# Minibinder mutations against a glutathione S-transferase

The target was an Actinomycetes protein annotated as a glutathione S-transferase. Its binding site spanned helices, strands and loops, mixing charged and hydrophobic side chains.

Target sequence: MRILHLALHDAWADALEAGEYRVSTLGLDLDDVGFIHCSQPEQVDGVHERFYGGVTEPVVLLTIDTDLLTSPWQLDDVPGQPLPFPHVYGPVNLDAVVSAEPYVRGSASS

Starting minibinder, 73 residues: QEFTEDEILIYANRLFGKAMIRGLSELKTREEKERRIKRYYAFFDEMLEQHKSEELKKLFADDKEAFQKVLNQ

Folding the sequences together gives this model.
Amino acid sequence: MRILHLALHDAWADALEAGEYRVSTLGLDLDDVGFIHCSQPEQVDGVHERFYGGVTEPVVLLTIDTDLLTSPWQLDDVPGQPLPFPHVYGPVNLDAVVSAEPYVRGSASS
Amino acid sequence: QEFTEDEILIYANRLFGKAMIRGLSELKTREEKERRIKRYYAFFDEMLEQHKSEELKKLFADDKEAFQKVLNQ
């Protein structure tokens, strides 16, 4: 399954150097919340609007292939939301990231 | 469907706050807790700059109070 994650540019750059990605929503990470919050295509623009509207650095849209993940993951229901959100319960190994492109509003759901 | 965009924002931040409190409780030292709390305050400040929400402000004030209780235990 292909899932998506909004990454701050500098967090993605740091992950490329470190060899794994450990950041969740905005400035929170695994140590803060216990999972990396991801999105299905329909959910990406809403997450960006809710959490990234004040971000002045570039945002990178990561496409993650869940078949390549080494960490456990699952779809978690969120009350009031029509679709569950993918959560990765551990670091994202970089070879699971199959695309890293600048985020453009509407690009994931088209 | 059942939730407005404002309700979704509040719910997501309530879940993050619960996870933050749980994570602080698992740290061994006051110094580690204080470093983590500083990052959480920065997150709250960013969210309040993006959103003019009295409900969000109250939620974060409650979280800050809970952080202090954990810090003083």
């Amino acid at each position: 399954m292909r899932i998506l994650h909004l990454a701050l540019h500098d967090a993605w750059a740091d992950a490329l150097e470190a060899g794994e990605y450990r950041v969740s929503t905005l400035g929170l990470d695994l140590d803060d919340v216990g999972f990396i919050h991801c999105s299905q295509p329909e959910q990406v623009d809403g997450v960006h609007e809710r959490f990234y509207g004040g971000v002045t650095e570039p945002v990178v849209l990561l496409t993650i292939d869940t078949d390549l993940l080494t960490s456990p993951w699952q779809l978690d229901d969120v009350p009031g939301q029509p679709l569950p959100f993918p959560h990765v319960y551990g670091p994202v190994n970089l070879d699971a990231v199959v695309s890293a492109e600048p985020y453009v509003r509407g690009s994931a759901s088209s | 469907q059942e939730f407005t965009e404002d309700e979704i924002l509040i719910y997501a931040n309530r879940l993050f706050g619960k996870a933050m409190i749980r994570g602080l409780s698992e740290l061994k030292t006051r110094e580690e807790k204080e470093r983590r709390i500083k990052r959480y305050y920065a997150f709250f400040d960013e969210m309040l700059e993006q959103h003019k929400s009295e409900e969000l402000k109250k939620l974060f004030a409650d979280d800050k109070e809970a952080f202090q209780k954990v810090l003083n235990q």

The site drew on three stretches of the target: T25 to H37, V47 to G54, and D76 to Y89. The starting binder could not be placed on the target with confidence.

All structures and outcomes here were computed, and none was confirmed by experiment. Each design added binder mutations to the running best, initially the starting sequence, and was compared with it.

## Design 1: I8Q

The complex bearing I8Q was predicted to be looser than the starting one. A polar amide replaced a branched hydrocarbon in the binder's first helix. Neither version had a reliable pose, so contacts could not explain the loss.

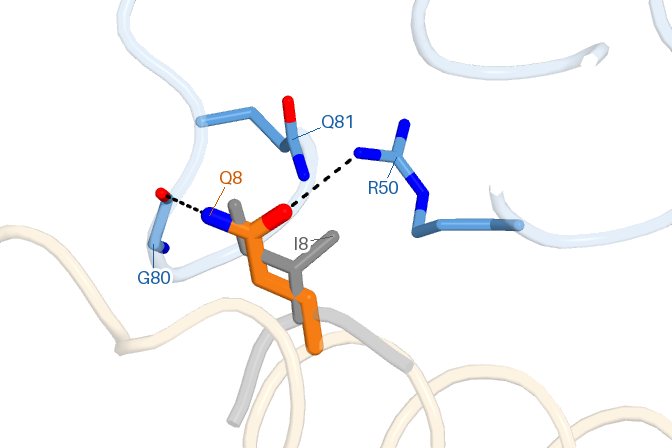
I8Q near target R50, G80 and Q81, with the old side chain gray, the new one orange and target residues blue. These views use one predicted model apiece and draw its polar contacts as dashes; the text counts only contacts that most of the models share.

## Design 2: I8A+Q50N

Introducing I8A+Q50N decreased predicted affinity. The pair shortened a side chain in each of the binder's first two helices. The pose remained uncertain, and neither mutation could be blamed alone.

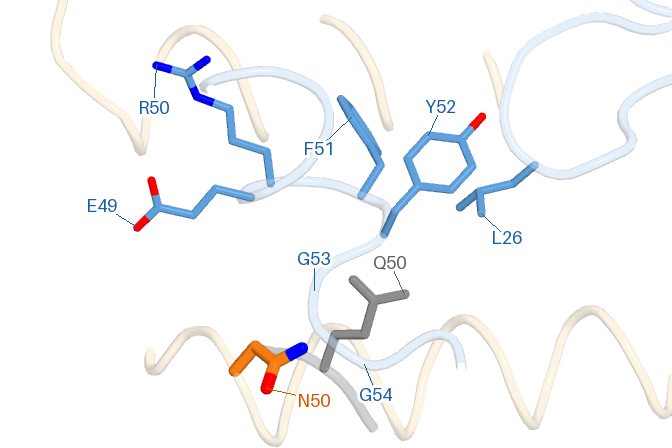
Q50N with target L26 and E49 through G54.

## Design 3: A19K

With A19K, modelled affinity was lowered. A long, positive side chain replaced a methyl group in the first helix, but there were no dependable contacts to interpret. The starting sequence remained the running best.

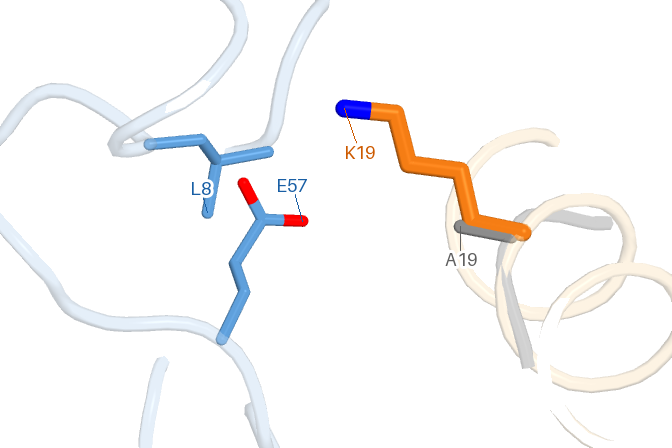
A19K with target L8 and E57, the old binder laid onto the new pose.

## Design 4: F16I+Q50L

F16I+Q50L seemed to help predicted binding greatly and became the running best. The binder now had a well-defined pose. Its I16, in the first helix, rested against target F51, while L50, in the second, met target F51 and G53. Two aliphatic side chains plausibly helped shield that aromatic ring from water, though their contributions were not separated.

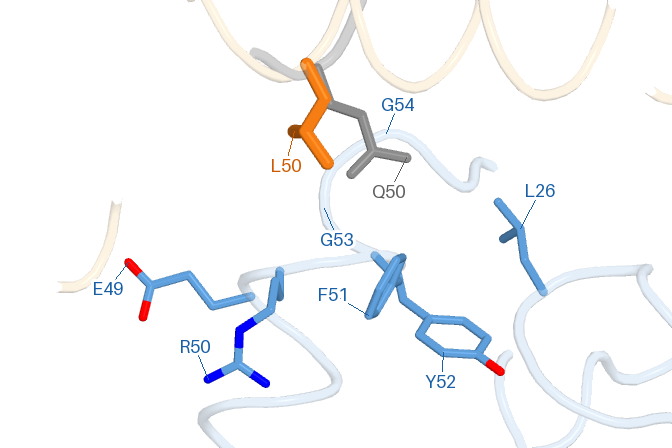
Q50L with target L26 and E49 through G54.

## Design 5: Y11A+A12E+L15Y+R39K

Y11A+A12E+L15Y+R39K was a predicted improvement, and all four mutations were carried forward. Binder A12 had only grazed target F51; E12 packed against it and formed a salt bridge with target R50. Binder L15 had lacked a steady partner, whereas Y15 reached target F35, V78 and H87. Binder K39 kept arginine's salt bridge to target D32, adding another to D29 and a hydrogen bond to the G27 backbone.

Binder A11, meanwhile, gave up most of tyrosine's contact with target V78 and P79. Better charge pairing and new aromatic packing may have outweighed such losses.

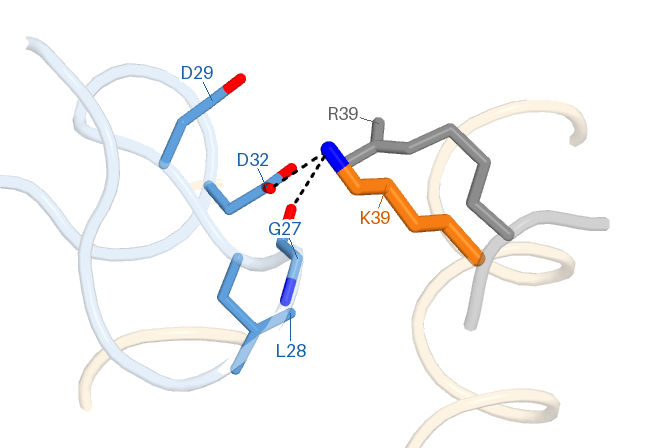
R39K with target G27, L28, D29 and D32.

## Design 6: I8Y+Y15W+I16V+R36M

I8Y+Y15W+I16V+R36M gave a large loss in predicted affinity, and the pose became uncertain. In the running best, binder I8 touched target R50, binder Y15 and I16 met the target's aromatic residues, and binder R36 paired with target D32. Added bulk, reduced packing or the missing charge could each have contributed.

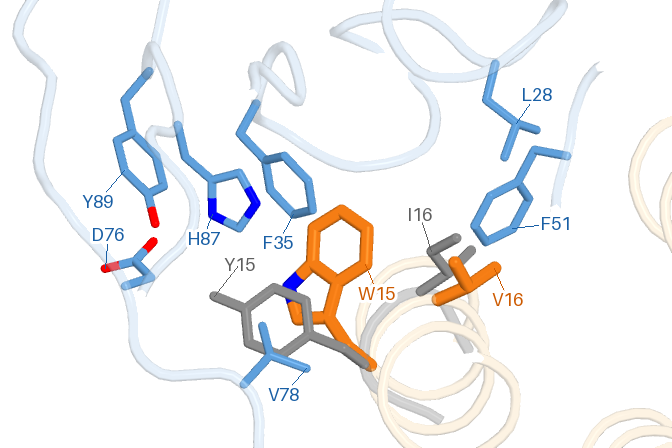
Y15W+I16V laid onto the earlier pose, with target residues including F35, F51, V78 and H87.

## Design 7: Y40N

The complex bearing Y40N was predicted to be about as tight as the running best, which stayed in place. Binder Y40, in the second helix, lay against target L28 and D32 and hydrogen bonded to the D32 backbone. Asparagine scarcely reached either, suggesting that those contacts contributed little here.

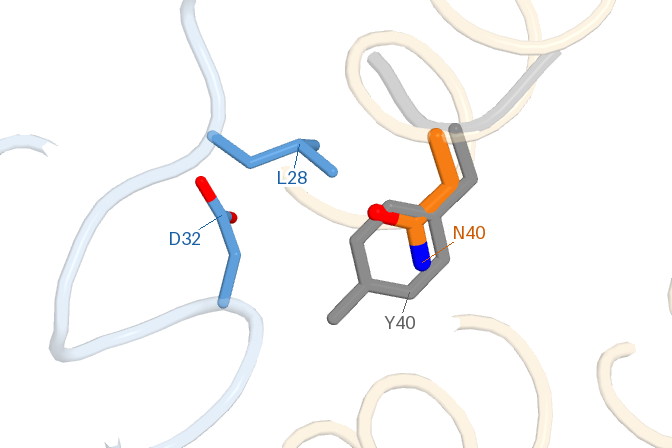
Y40N with target L28 and D32.

## Design 8: I8Q

Introducing I8Q into the running best increased predicted affinity, and the mutation was kept. Glutamine preserved isoleucine's contact with target R50 and added packing and a backbone hydrogen bond with target Q81. Binder F3, A11 and E12 also gained contacts on that target loop.

The same mutation had been unfavorable in design 1. Its benefit probably depended on the rest of the interface holding it beside the loop.

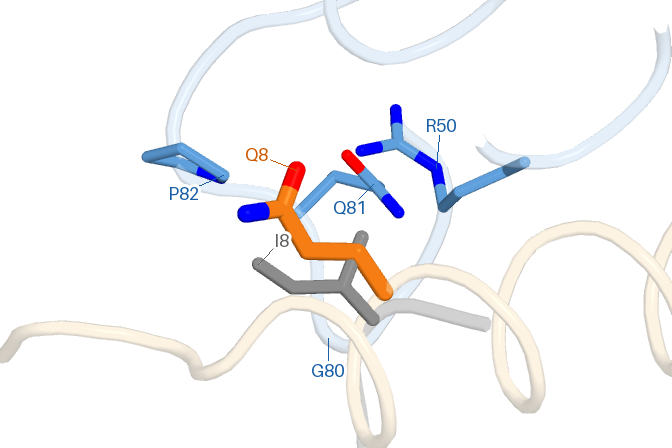
I8Q with target R50, G80, Q81 and P82.

## Design 9: G23Q

With G23Q, modelled affinity was raised, giving a new running best. Glycine, in the binder's first helix, had only brushed target D32. Glutamine reached across to target D32, V33 and G34 and hydrogen bonded to the D31 backbone. Filling this gap, and perhaps steadying the helix, apparently outweighed losing the hydrogen bond from binder K39 to target G27 and the contact of binder Y40 with target L28.

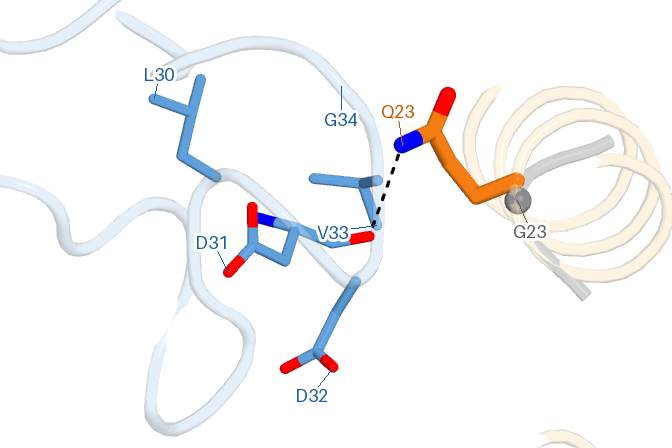
G23Q with target L30 through G34.

## Design 10: L9V

L9V seemed roughly neutral for predicted binding and was not kept. Both side chains leaned on target R50 from the first helix. Binder E5 gained packing on R50, while binder E12 lost its hydrogen bond to target Q81 and its contact with F85. These shifts may have offset one another.

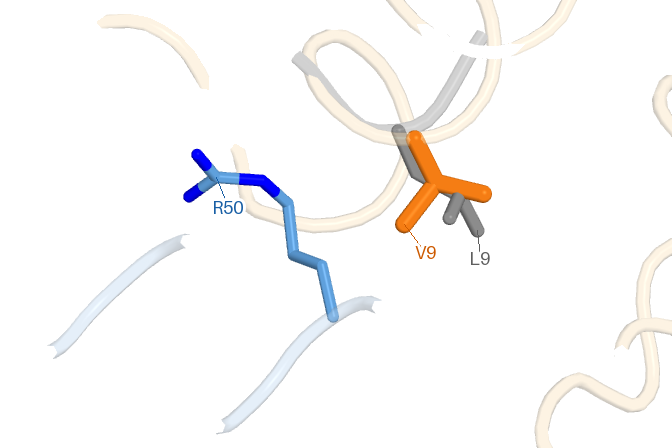
L9V with target R50.

## Design 11: A19I+K39H

A19I+K39H was a large predicted setback. Binder K39 had formed salt bridges with target D29 and D32. Histidine, shorter and mostly uncharged at neutral pH, offered only a hydrogen bond and packing at D32. Binder I19 touched target V33 and F35 just as alanine had. Lost charge pairing was a plausible cause, although crowding by isoleucine could not be excluded.

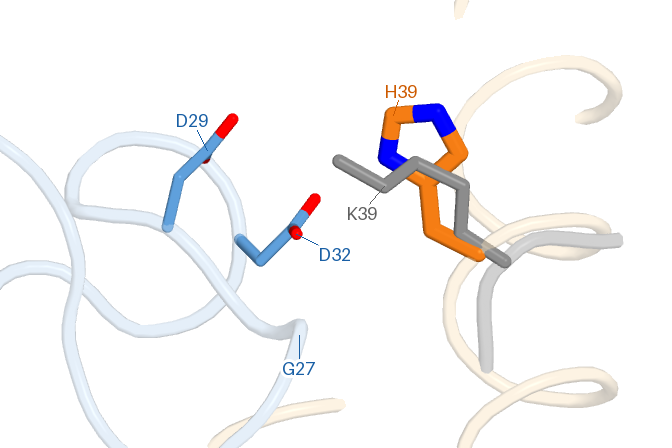
K39H with target G27, D29 and D32.

## Design 12: E12G+Y15R+R36G+F43M

E12G+Y15R+R36G+F43M brought a steep loss in predicted affinity and left no trustworthy pose. The glycines removed side chains that had paired with target R50 and D32, and may have loosened both helices. Also gone were the rings of binder Y15, which had met target F35, V78 and H87, and binder F43, which had met target L26, L28 and F51. No single cause could be isolated.

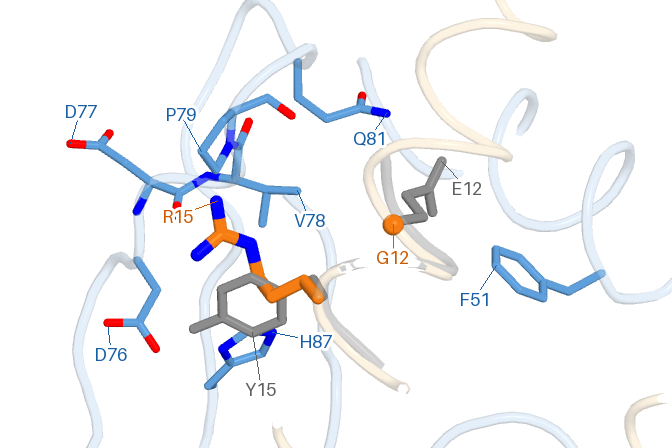
E12G+Y15R laid onto the earlier pose, with target residues including F51, V78, Q81 and H87.

## Design 13: F3L+E12R+R36Y+Y40H

The complex bearing F3L+E12R+R36Y+Y40H was predicted to be far looser, with its pose unresolved. E12R reversed the charge that had faced target R50, and R36Y removed a positive partner of target D32. Both plausibly spoiled the charge match, though F3L and Y40H also altered residues that had touched the target, around Q81 and D32 respectively.

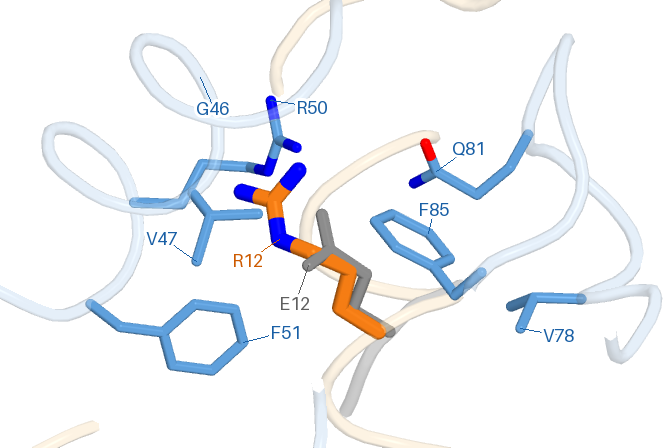
E12R laid onto the earlier pose, with target residues including R50, F51, Q81 and F85.

## Design 14: L50M

Introducing L50M left predicted affinity essentially unchanged, so leucine stayed. Methionine retained the contacts with target F51 and G53 and extended to G54. Either hydrophobic side chain appeared adequate at this end of the second helix.

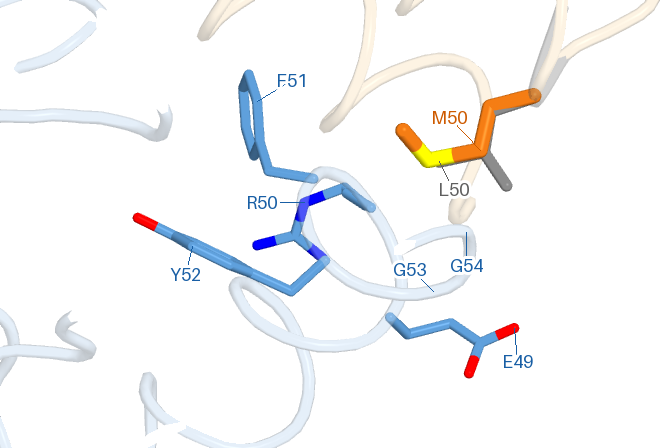
L50M with target E49 through G54.

## Design 15: Q8D+A11L+N13Y+H51E

With Q8D+A11L+N13Y+H51E, modelled affinity fell far below that of the running best. Binder D8 touched target G80 but lost glutamine's hold on R50 and Q81. In a binder loop, H51 had packed against target R50 and hydrogen bonded to its backbone; glutamate found no steady partner.

Binder L11 added contact with target P79, and binder Y13 still met target F51, but binder F3 lost target G80, Q81 and P82. The losses around R50 and that loop probably dominated.

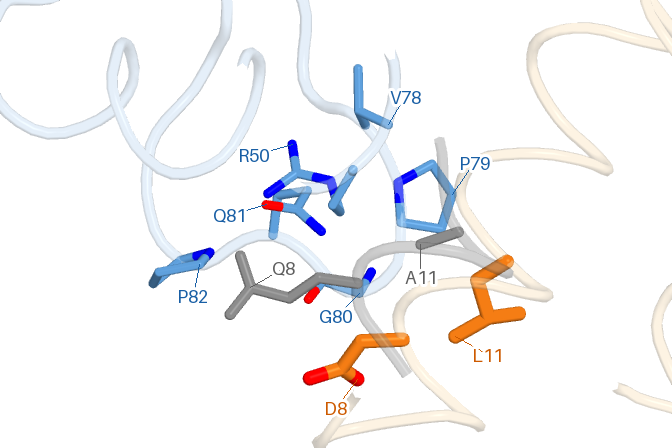
Q8D+A11L with target R50 and V78 through P82.

## Design 16: F3Y+Q8Y

F3Y+Q8Y gave a loss in predicted affinity and was set aside. Binder Y8 kept glutamine's contacts and added target P82. However, binder Y3 only skimmed P82, where phenylalanine had covered target G80 through P82, and binder E12 lost its hydrogen bond to target Q81. The two tyrosines may have competed for room.

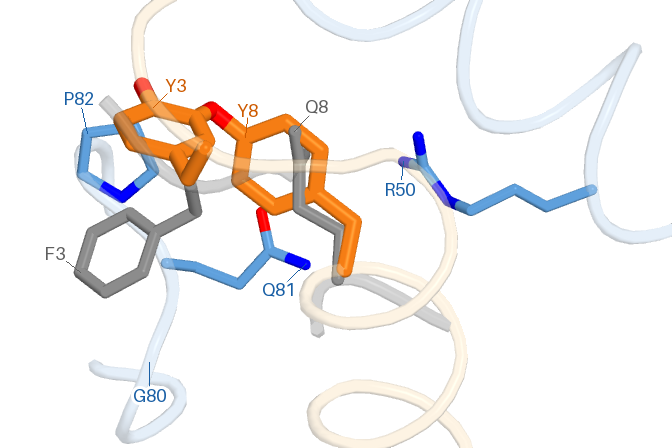
F3Y+Q8Y with target R50, G80, Q81 and P82.

## The final design

Design 9 was the overall best. It carried I8Q+Y11A+A12E+L15Y+F16I+G23Q+R39K+Q50L, had a confidently modelled interface, and was predicted to bind far better than the start.

Final sequence: QEFTEDEQLIAENRYIGKAMIRQLSELKTREEKERRIKKYYAFFDEMLELHKSEELKKLFADDKEAFQKVLNQ

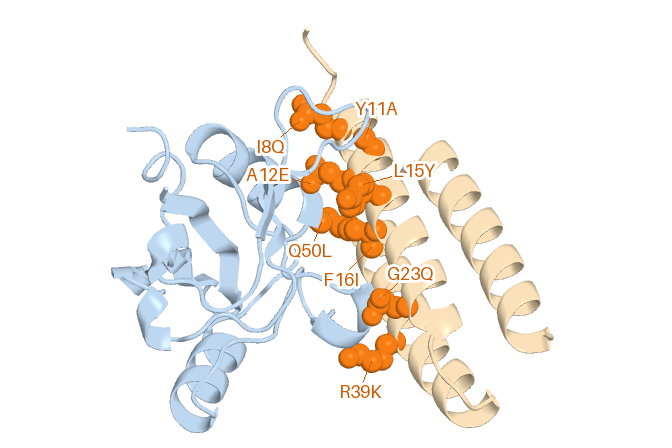
The final complex, with the target pale blue, the binder pale orange and side chains that differ from the start as orange spheres.

## What this target wants from a binder

The predictions favored a hydrophobic center flanked by matched charges. Binder I16, F43, M47 and L50 gathered around target F51, with methionine about as good at position 50. Aromatic binder Y15 met target F35, V78 and H87. On one flank, acidic binder E12 paired with target R50; on the other, basic binder R36 and K39 faced target D32, with K39 also reaching D29. Most of these preferences rested on contacts and grouped mutations.

Single mutations supported glutamine at binder positions 8 and 23, where it reached target Q81 and D31 in an already well-placed binder. Binder positions 9 and 40 tolerated the smaller residues tried.

The predictions disfavored combinations that removed or reversed the flanking charges, replaced binder Y15, or drew binder F3 away from the target's G80 to P82 loop. Neither design that enlarged binder A19 fared well, so alanine remained the safer choice there.